# Molecular recognition between a minibinder and NADH dehydrogenase assembly factor 3

The target is NADH dehydrogenase [ubiquinone] 1 alpha subcomplex assembly factor 3 from Ceratocystidaceae, or possibly one domain of it: MGSLDVLGNLPVPGSSVTTCTPRGFKLHNGKMTDNGDAIMMFSDHVVRWRPWEHKKMGGHMRILNDKGQLDLPEEVFGVFDVMWPRPDMIIFGSGPSIAPMSPAMRDVFVRLGIRVDVLDTRNAAAQYNLLATERGVEAIAAALFPMGWKDGVGAENA

The starting design is a 66-residue minibinder: QFEESIYEFILELYIKGIKNGKIKSAEEFFEIIEEILETMGGKLSKREIKILMKRLKEYDEERKRR

This is the structural model for those sequences.
């Protein structure tokens, strides 16, 4: 049984993740992806997220820097500059393996006043489900790369 | 399917931005949101962006009448 059974007597947000697949996600509200896109979640919205397509990413599918740290440019987080209220916390899923966050990327969220954690994607989804259910979907955001993510390659063909 | 609807998400961002004084107009918001849309929502066509802009301006007209 998965960690999602821990909260069986509380209403489950529609944005809760029911399945992590190599190329995507299935959500409690019936929405799914299977094309390698990441997803971002906030205020019970779930949107496709393709940060690797931003010009600052340089045309490659790498989310880790040379030190193995999750390291995305601040420009891919611009939604949080216009969001009010901002979430208390964002949970990142870094694909099949956990990675630490780079100091530069952590500084983005310090400036926004948002706490951050990074987990492998399966554990990040479980943590999102738990915290969004307990504290509310307005307080907890997430940004998840698929379980089949291979840095520099993506997850489209996983 | 995951195509639903970045329109409602973007409208929600705009409304809250206006209410919080972070955004003053649809034109200002759209300059900010264009970069966000590069990476979110599965990319919008130029036609879809026009429709979104029109909806934001309609909201502005309605709130000014209130």
């Amino acid at each position: 049984m998965g960690s999602l059974d821990v909260l069986g007597n509380l209403p489950v947000p529609g944005s809760s993740v029911t399945t992590c697949t190599p190329r995507g996600f299935k959500l409690h509200n019936g929405k799914m992806t299977d094309n390698g896109d990441a997803i971002m979640m906030f205020s019970d919205h779930v949107v496709r997220w393709r940060p690797w397509e931003h010009k600052k990413m340089g045309g490659h599918m790498r989310i880790l820097n040379d030190k193995g740290q999750l390291d995305l440019p601040e420009e891919v987080f611009g939604v949080f500059d216009v969001m009010w209220p901002r979430p208390d916390m964002i949970i990142f899923g870094s694909g099949p393996s956990i990675a630490p966050m780079s100091p530069a990327m952590r500084d983005v969220f310090v400036r926004l006043g948002i706490r951050v954690d990074v987990l492998d994607t399966r554990n990040a989804a479980a943590q999102y489900n738990l915290l969004a259910t307990e504290r509310g979907v307005e307080a907890i955001a997430a940004a998840l790369f698929p379980m089949g993510w291979k840095d520099g390659v993506g997850a489209e063909n996983a | 399917q995951f195509e639903e609807s970045i329109y409602e998400f973007i409208l929600e961002l705009y409304i809250k931005g206006i209410k919080n004084g972070k955004i003053k107009s649809a034109e200002e918001f759209f300059e900010i949101i264009e970069e966000i849309l590069e990476t979110m929502g599965g990319k919008l066509s130029k036609r879809e962006i026009k429709i979104l802009m029109k909806r934001l301006k309609e909201y502005d007209e309605e709130r000014k009448r209130r």

The site combines strands bearing the target's Phe42 and His45 to Trp49 with a helical stretch from Glu75 to Val82, followed by Met83 and Trp84 in a loop. The binder covers it with two helices and nearby loops. All structures and binding effects described here are computed predictions, not measurements. Each mutant is compared with the parent, the best design up to that point.

## The strands and the Trp84 edge

The mutant F2E+N20A ranks about level with the parent and is not kept. The binder's Phe2 lies across eight target residues, including Leu27, Ile39 and Val47, whereas Glu2 reaches only Arg48, forming a salt bridge. Ala20 still touches the target's Trp84 but lacks the hydrogen bond of Asn20. New contacts may offset the lost ones.

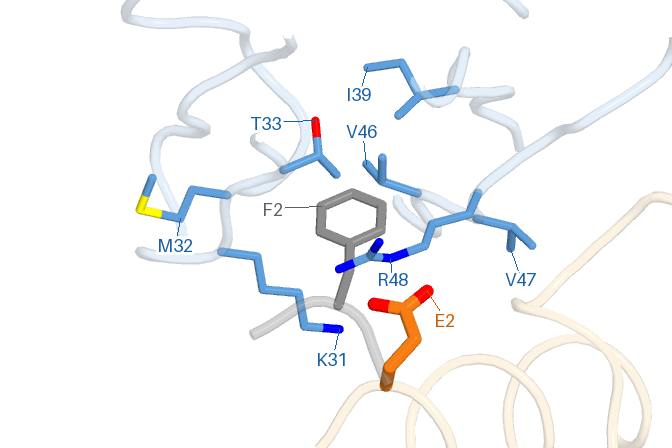
F2E beside target Lys31 to Thr33, Ile39 and Val46 to Arg48, with the old side chain gray, the new one orange and target residues blue. Only one of the repeated predictions is pictured each time, with dashes for its possible hydrogen bonds; the discussion ignores those that don't recur across predictions.

N20D is predicted to be harmful. Asp20, in the binder's first helix, loses the hydrogen bond and nearly all contact with the target's Trp84. Since alanine also lacks that bond and was tolerated alongside F2E, the negative charge may be the problem.

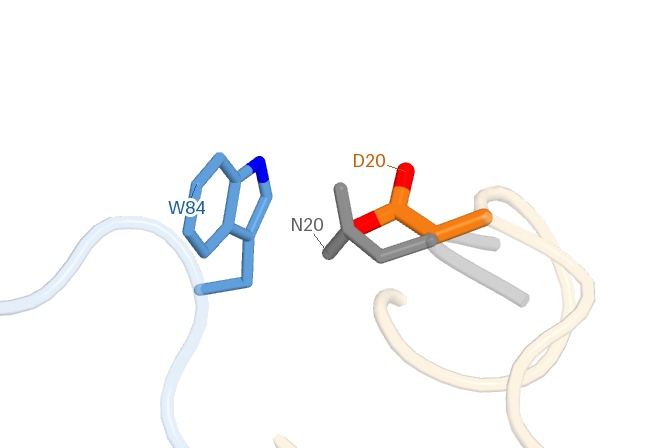
N20D beside target Trp84.

E3P+K22Y ranks lower. In the binder's loops, Pro3 gives up the faint contact of Glu3 with the target's Arg48, and Tyr22 rests against Trp84 as Lys22 does. These small differences do not explain the decline.

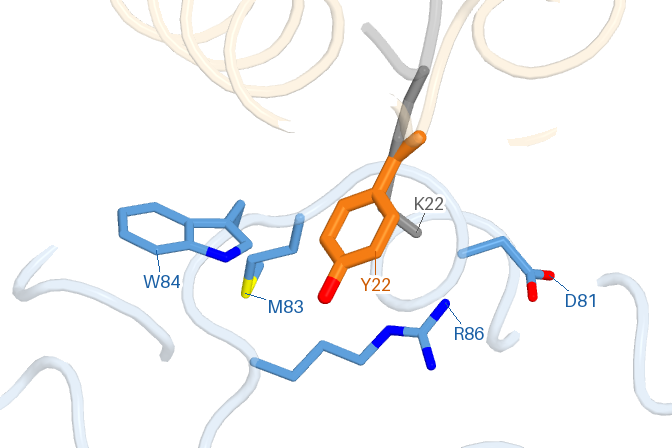
K22Y with target Asp81, Met83, Trp84 and Arg86.

## The hydrophobic center

I36A+M40F is a far better predicted binder and becomes the parent. In the second helix, Ile36 lies against the target's Gly78 and Val79, while the smaller Ala36 meets Val76 and Gly78 and makes a backbone hydrogen bond with Glu75. In the following loop, Phe40 retains contact with the target's Met40, Phe42 and Val47, trading Val79 for Trp49. A small residue may let the helix settle closer while the ring fills a hydrophobic hollow, but neither replacement is tested alone.

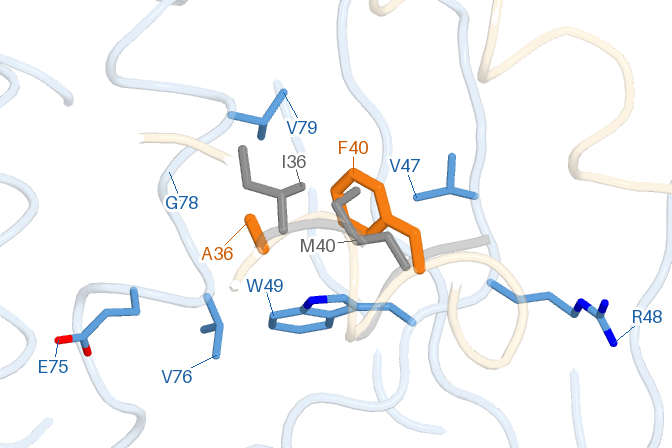
M40F and I36A with target Val47 to Trp49, Glu75, Val76, Gly78 and Val79.

The predicted effect of F2V+I33Y is strongly negative. Val2 reaches only part of the strand surface that Phe2 covers. Tyr33 meets the target's Val82 instead of Val79, and the binder's Phe29 and Ile32 lose their contacts with Val82 and Asp81, respectively. The bulky tyrosine may displace the second helix, although the loss at position 2 could also contribute.

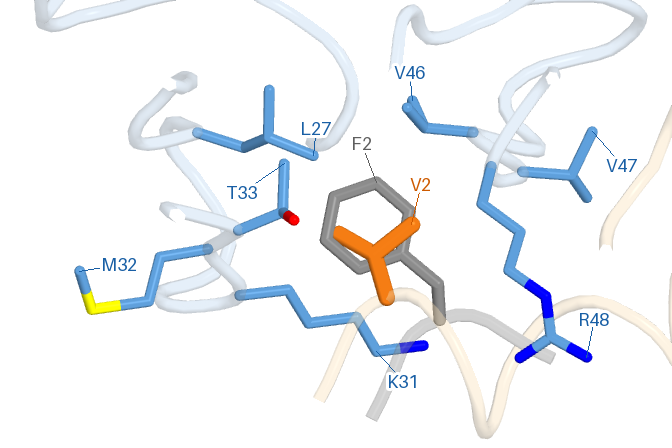
F2V with target Leu27, Lys31 to Thr33 and Val46 to Arg48.

F9I ranks higher and is carried forward. Ile9, in the first helix, keeps the contacts of Phe9 with the target's Phe42 and His45 but no longer reaches Met83. The binder's Glu4 and Glu12 now both hydrogen-bond to His45, suggesting that a more compact hydrophobic residue lets these polar partners approach.

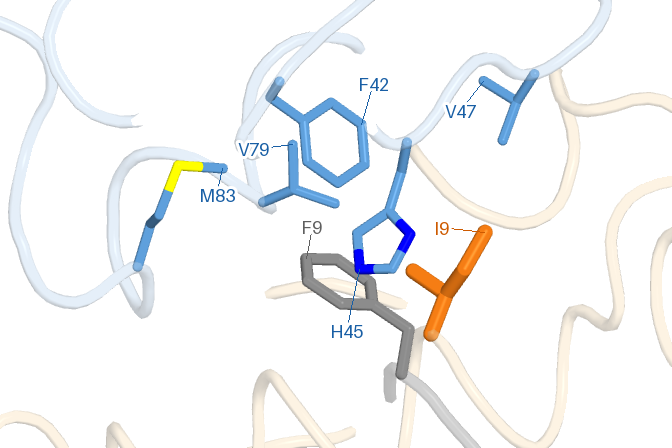
F9I with target Phe42, His45, Val47, Val79 and Met83.

## Along the second helix

I32A+T39V is predicted to be harmless but brings no gain, so the parent stays. Ala32 only grazes the target's Asp81 and Val82, against which Ile32 sits firmly. Val39 loses the hydrogen bond from Thr39 to Trp49, keeps the backbone bond with Arg50, and adds packing against Arg50 and His54.

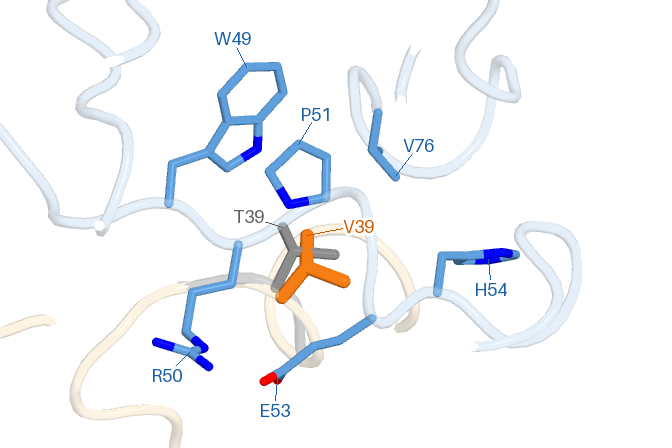
T39V with target Trp49 to Pro51, Glu53, His54 and Val76.

T39V alone also leaves the ranking about the same and is not adopted. Valine resembles threonine in shape, and its extra packing plausibly compensates for the missing hydroxyl. By comparison with the preceding mutant, the side chain of the binder's Ile32 appears to contribute little.

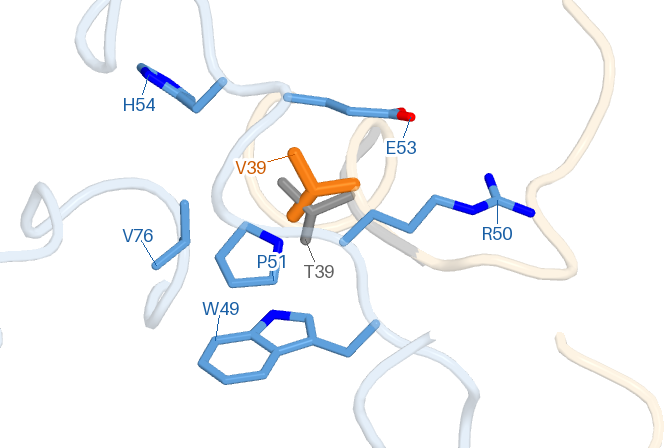
T39V beside target Trp49, Arg50, Pro51, His54 and Val76.

I9S+I32Q is a poorer predicted binder. Ser9 hydrogen-bonds to the target's His45 but leaves Phe42, and the binder's Glu4 loses its own bond to His45. Gln32 retains Val82 but not Asp81. Given the tolerance for Ala32, lost hydrophobic contact at position 9 is the likelier cause, though unproven.

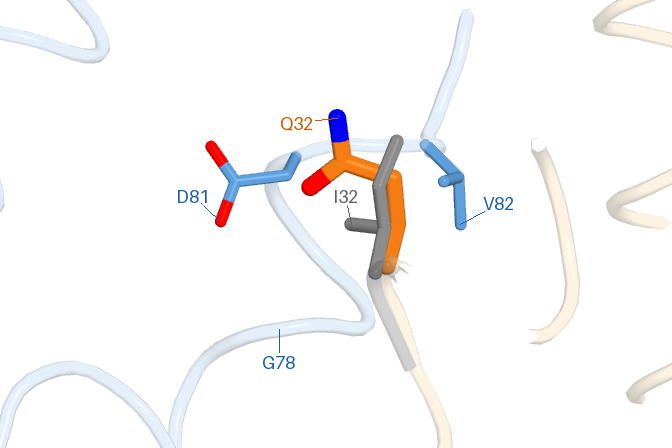
I32Q with target Gly78, Asp81 and Val82.

For I33F+T39V the predicted effect is negative. Val39 behaves as before, while Phe33 spreads over the target's Gly78, Val79 and Val82, where this parent's Ile33 meets only Val82. The binder's Ala36 loses its backbone bond with Glu75, and Lys22 and Ile23 leave Val82. As T39V alone is neutral, the ring probably crowds the interface.

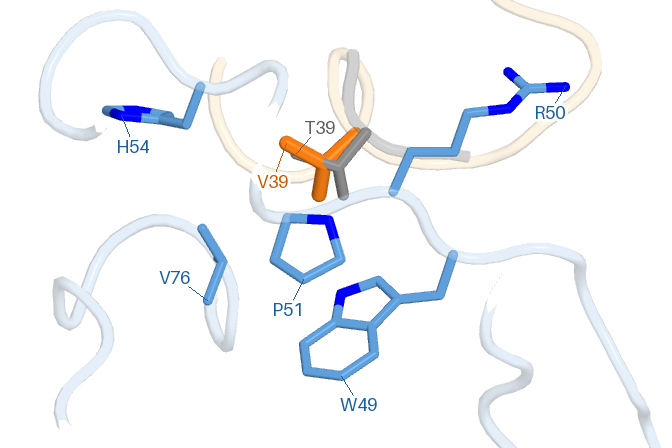
T39V with target Trp49, Arg50, Pro51, His54 and Val76.

## Around Val82 and the periphery

I6M+I23F is predicted to be helpful and becomes the parent. Met6, like Ile6, only brushes the target's Val47, and Phe23 lies against Val82 as Ile23 does. The binder's Ile33 shifts from Val82 to Val79. The contacts offer no clear explanation for the gain, nor can it be assigned to either replacement.

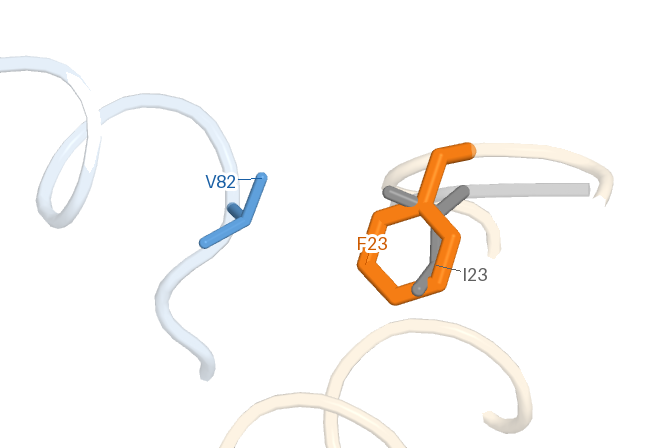
I23F beside target Val82.

On this new parent, T39V ranks about the same and is set aside. Once more it exchanges the hydrogen bond to the target's Trp49 for packing against Arg50 and His54.

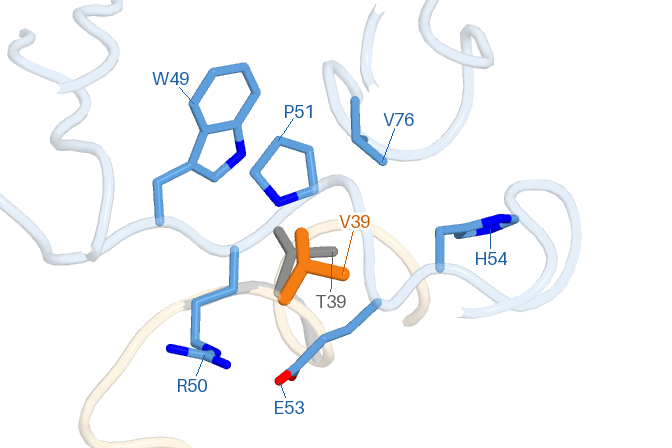
T39V near target Trp49 to Pro51, Glu53, His54 and Val76.

G17L+E38K ranks lower. Gly17, in the first helix, hardly reaches the target's Val82 and Trp84. Leu17 presses against Val82, while the binder's Lys22 loses contact with it. Neither glutamate nor lysine at position 38 makes a lasting target contact.

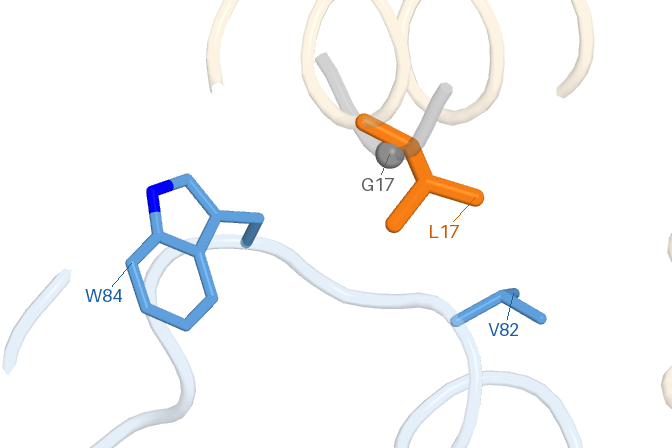
G17L with target Val82 and Trp84.

G17L+R65S is predicted to be harmful. Position 65, in the binder's third helix, has no stable contact with the target before or after. Leu17 again takes the place of Lys22 against Val82, which casts suspicion on the shared replacement.

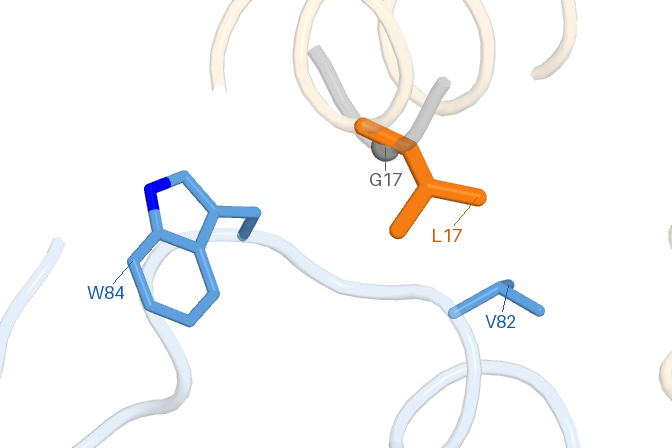
G17L beside target Val82 and Trp84.

G17L+I32A is a poorer predicted binder. Ala32 gives up most contact with the target's Asp81 and Val82, and the exchange of Lys22 for Leu17 at Val82 recurs. Shortening residue 32 does not appear to make room for the leucine.

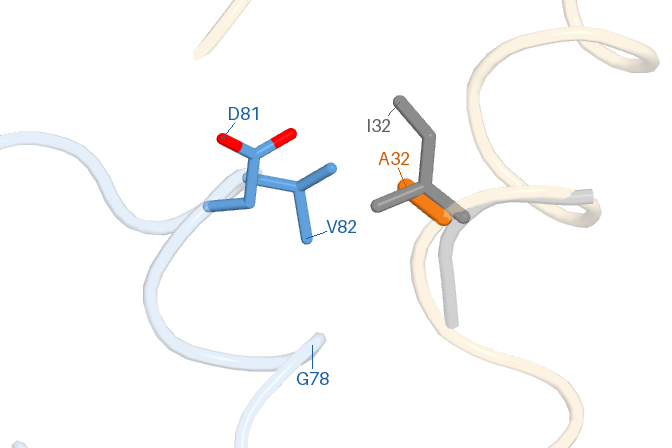
I32A with target Gly78, Asp81 and Val82.

The predicted effect of G17L+K43R is negative. Arg43, in a binder loop, forms a salt bridge with the target's Glu53, where Lys43 has no regular partner. With Leu17 present, however, both Lys22 and Phe23 come away from Val82.

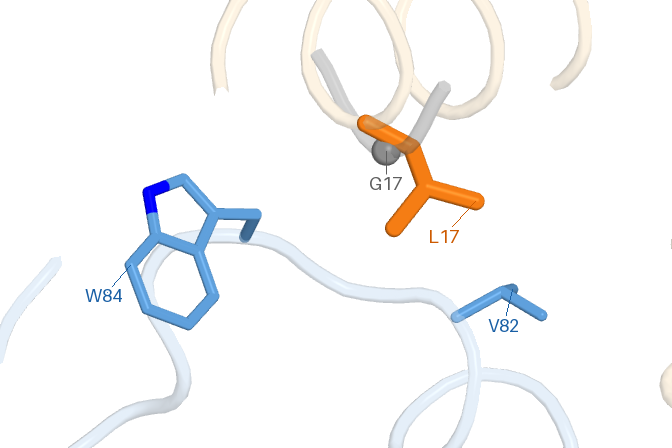
G17L near target Val82 and Trp84.

G17L by itself ranks lower, so it could account for the decline of all four pairs containing it. Leu17 gains the target's Val82 at the expense of the binder's Lys22 and Phe23. Glycine probably leaves the space that this loop needs to approach the target.

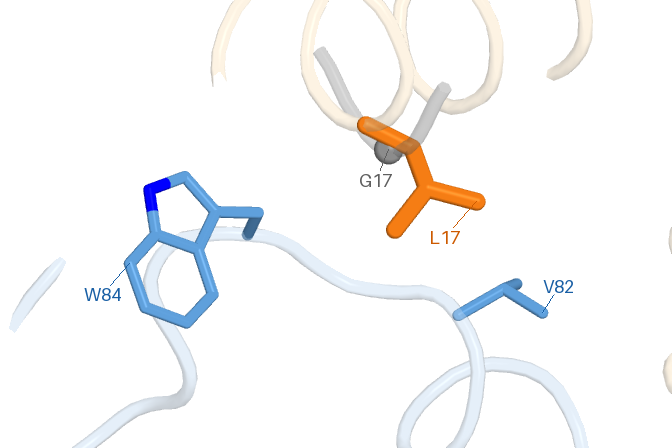
G17L and the target residues Val82 and Trp84.

Q1D+L11Y is predicted to be harmless, with no advantage over the parent. Asp1, like Gln1, only skims the target's Lys31, and position 11 in the first helix makes no persistent target contact with either side chain.

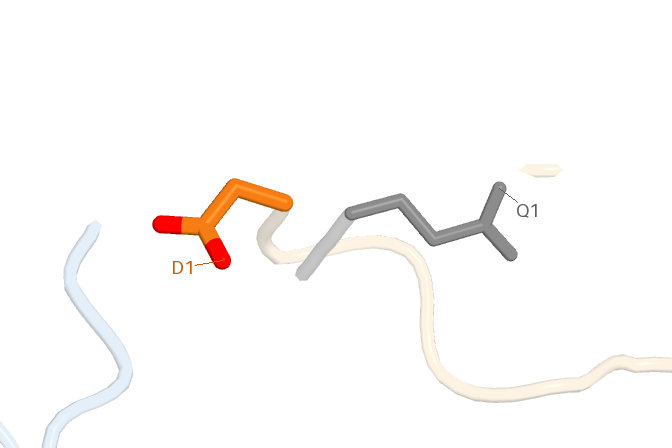
Q1D, with no target residue close enough to be drawn.

## What the target asks of a binder

The best design carries I6M+F9I+I23F+I36A+M40F. It is a far better predicted binder than the starting design, and its interface is modelled with confidence.

Its sequence is: QFEESMYEIILELYIKGIKNGKFKSAEEFFEIIEEALETFGGKLSKREIKILMKRLKEYDEERKRR

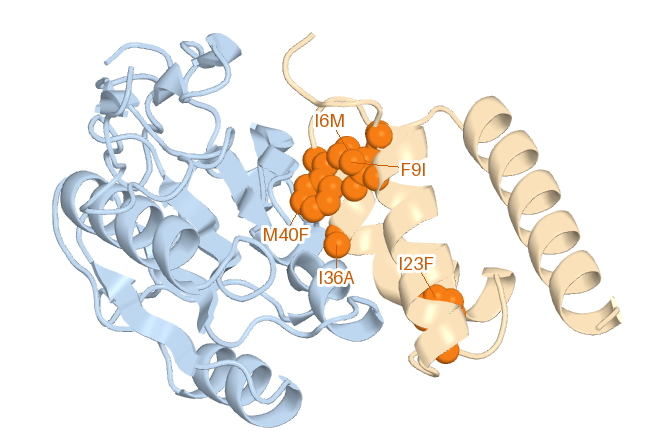
The final complex, with the target pale blue, the binder pale orange and side chains that differ from the start as orange spheres.

At the center, the predictions favor a small residue at binder position 36, against the target's Val76, paired with an aromatic at 40, against Met40, Val47, Trp49 and Val79. Position 9 suits a compact hydrophobic side chain beside Phe42 and His45, with Glu4 and Glu12 hydrogen-bonding to the histidine. Met6 and Phe23 are favored as a pair.

Binder residues 36, 39 and 41 make backbone hydrogen bonds with the target's Glu75, Arg50 and Arg48, and position 39 accepts threonine or valine. Phe2 covers the strands broadly, although glutamate was tolerated there in one combination.

The predictions disfavor leucine in place of Gly17 and aspartate at 20, and less directly an aromatic at 33 or serine at 9. Around the target's Val79 and Val82, an added contact appears to be a poor trade when its bulk displaces neighboring binder residues.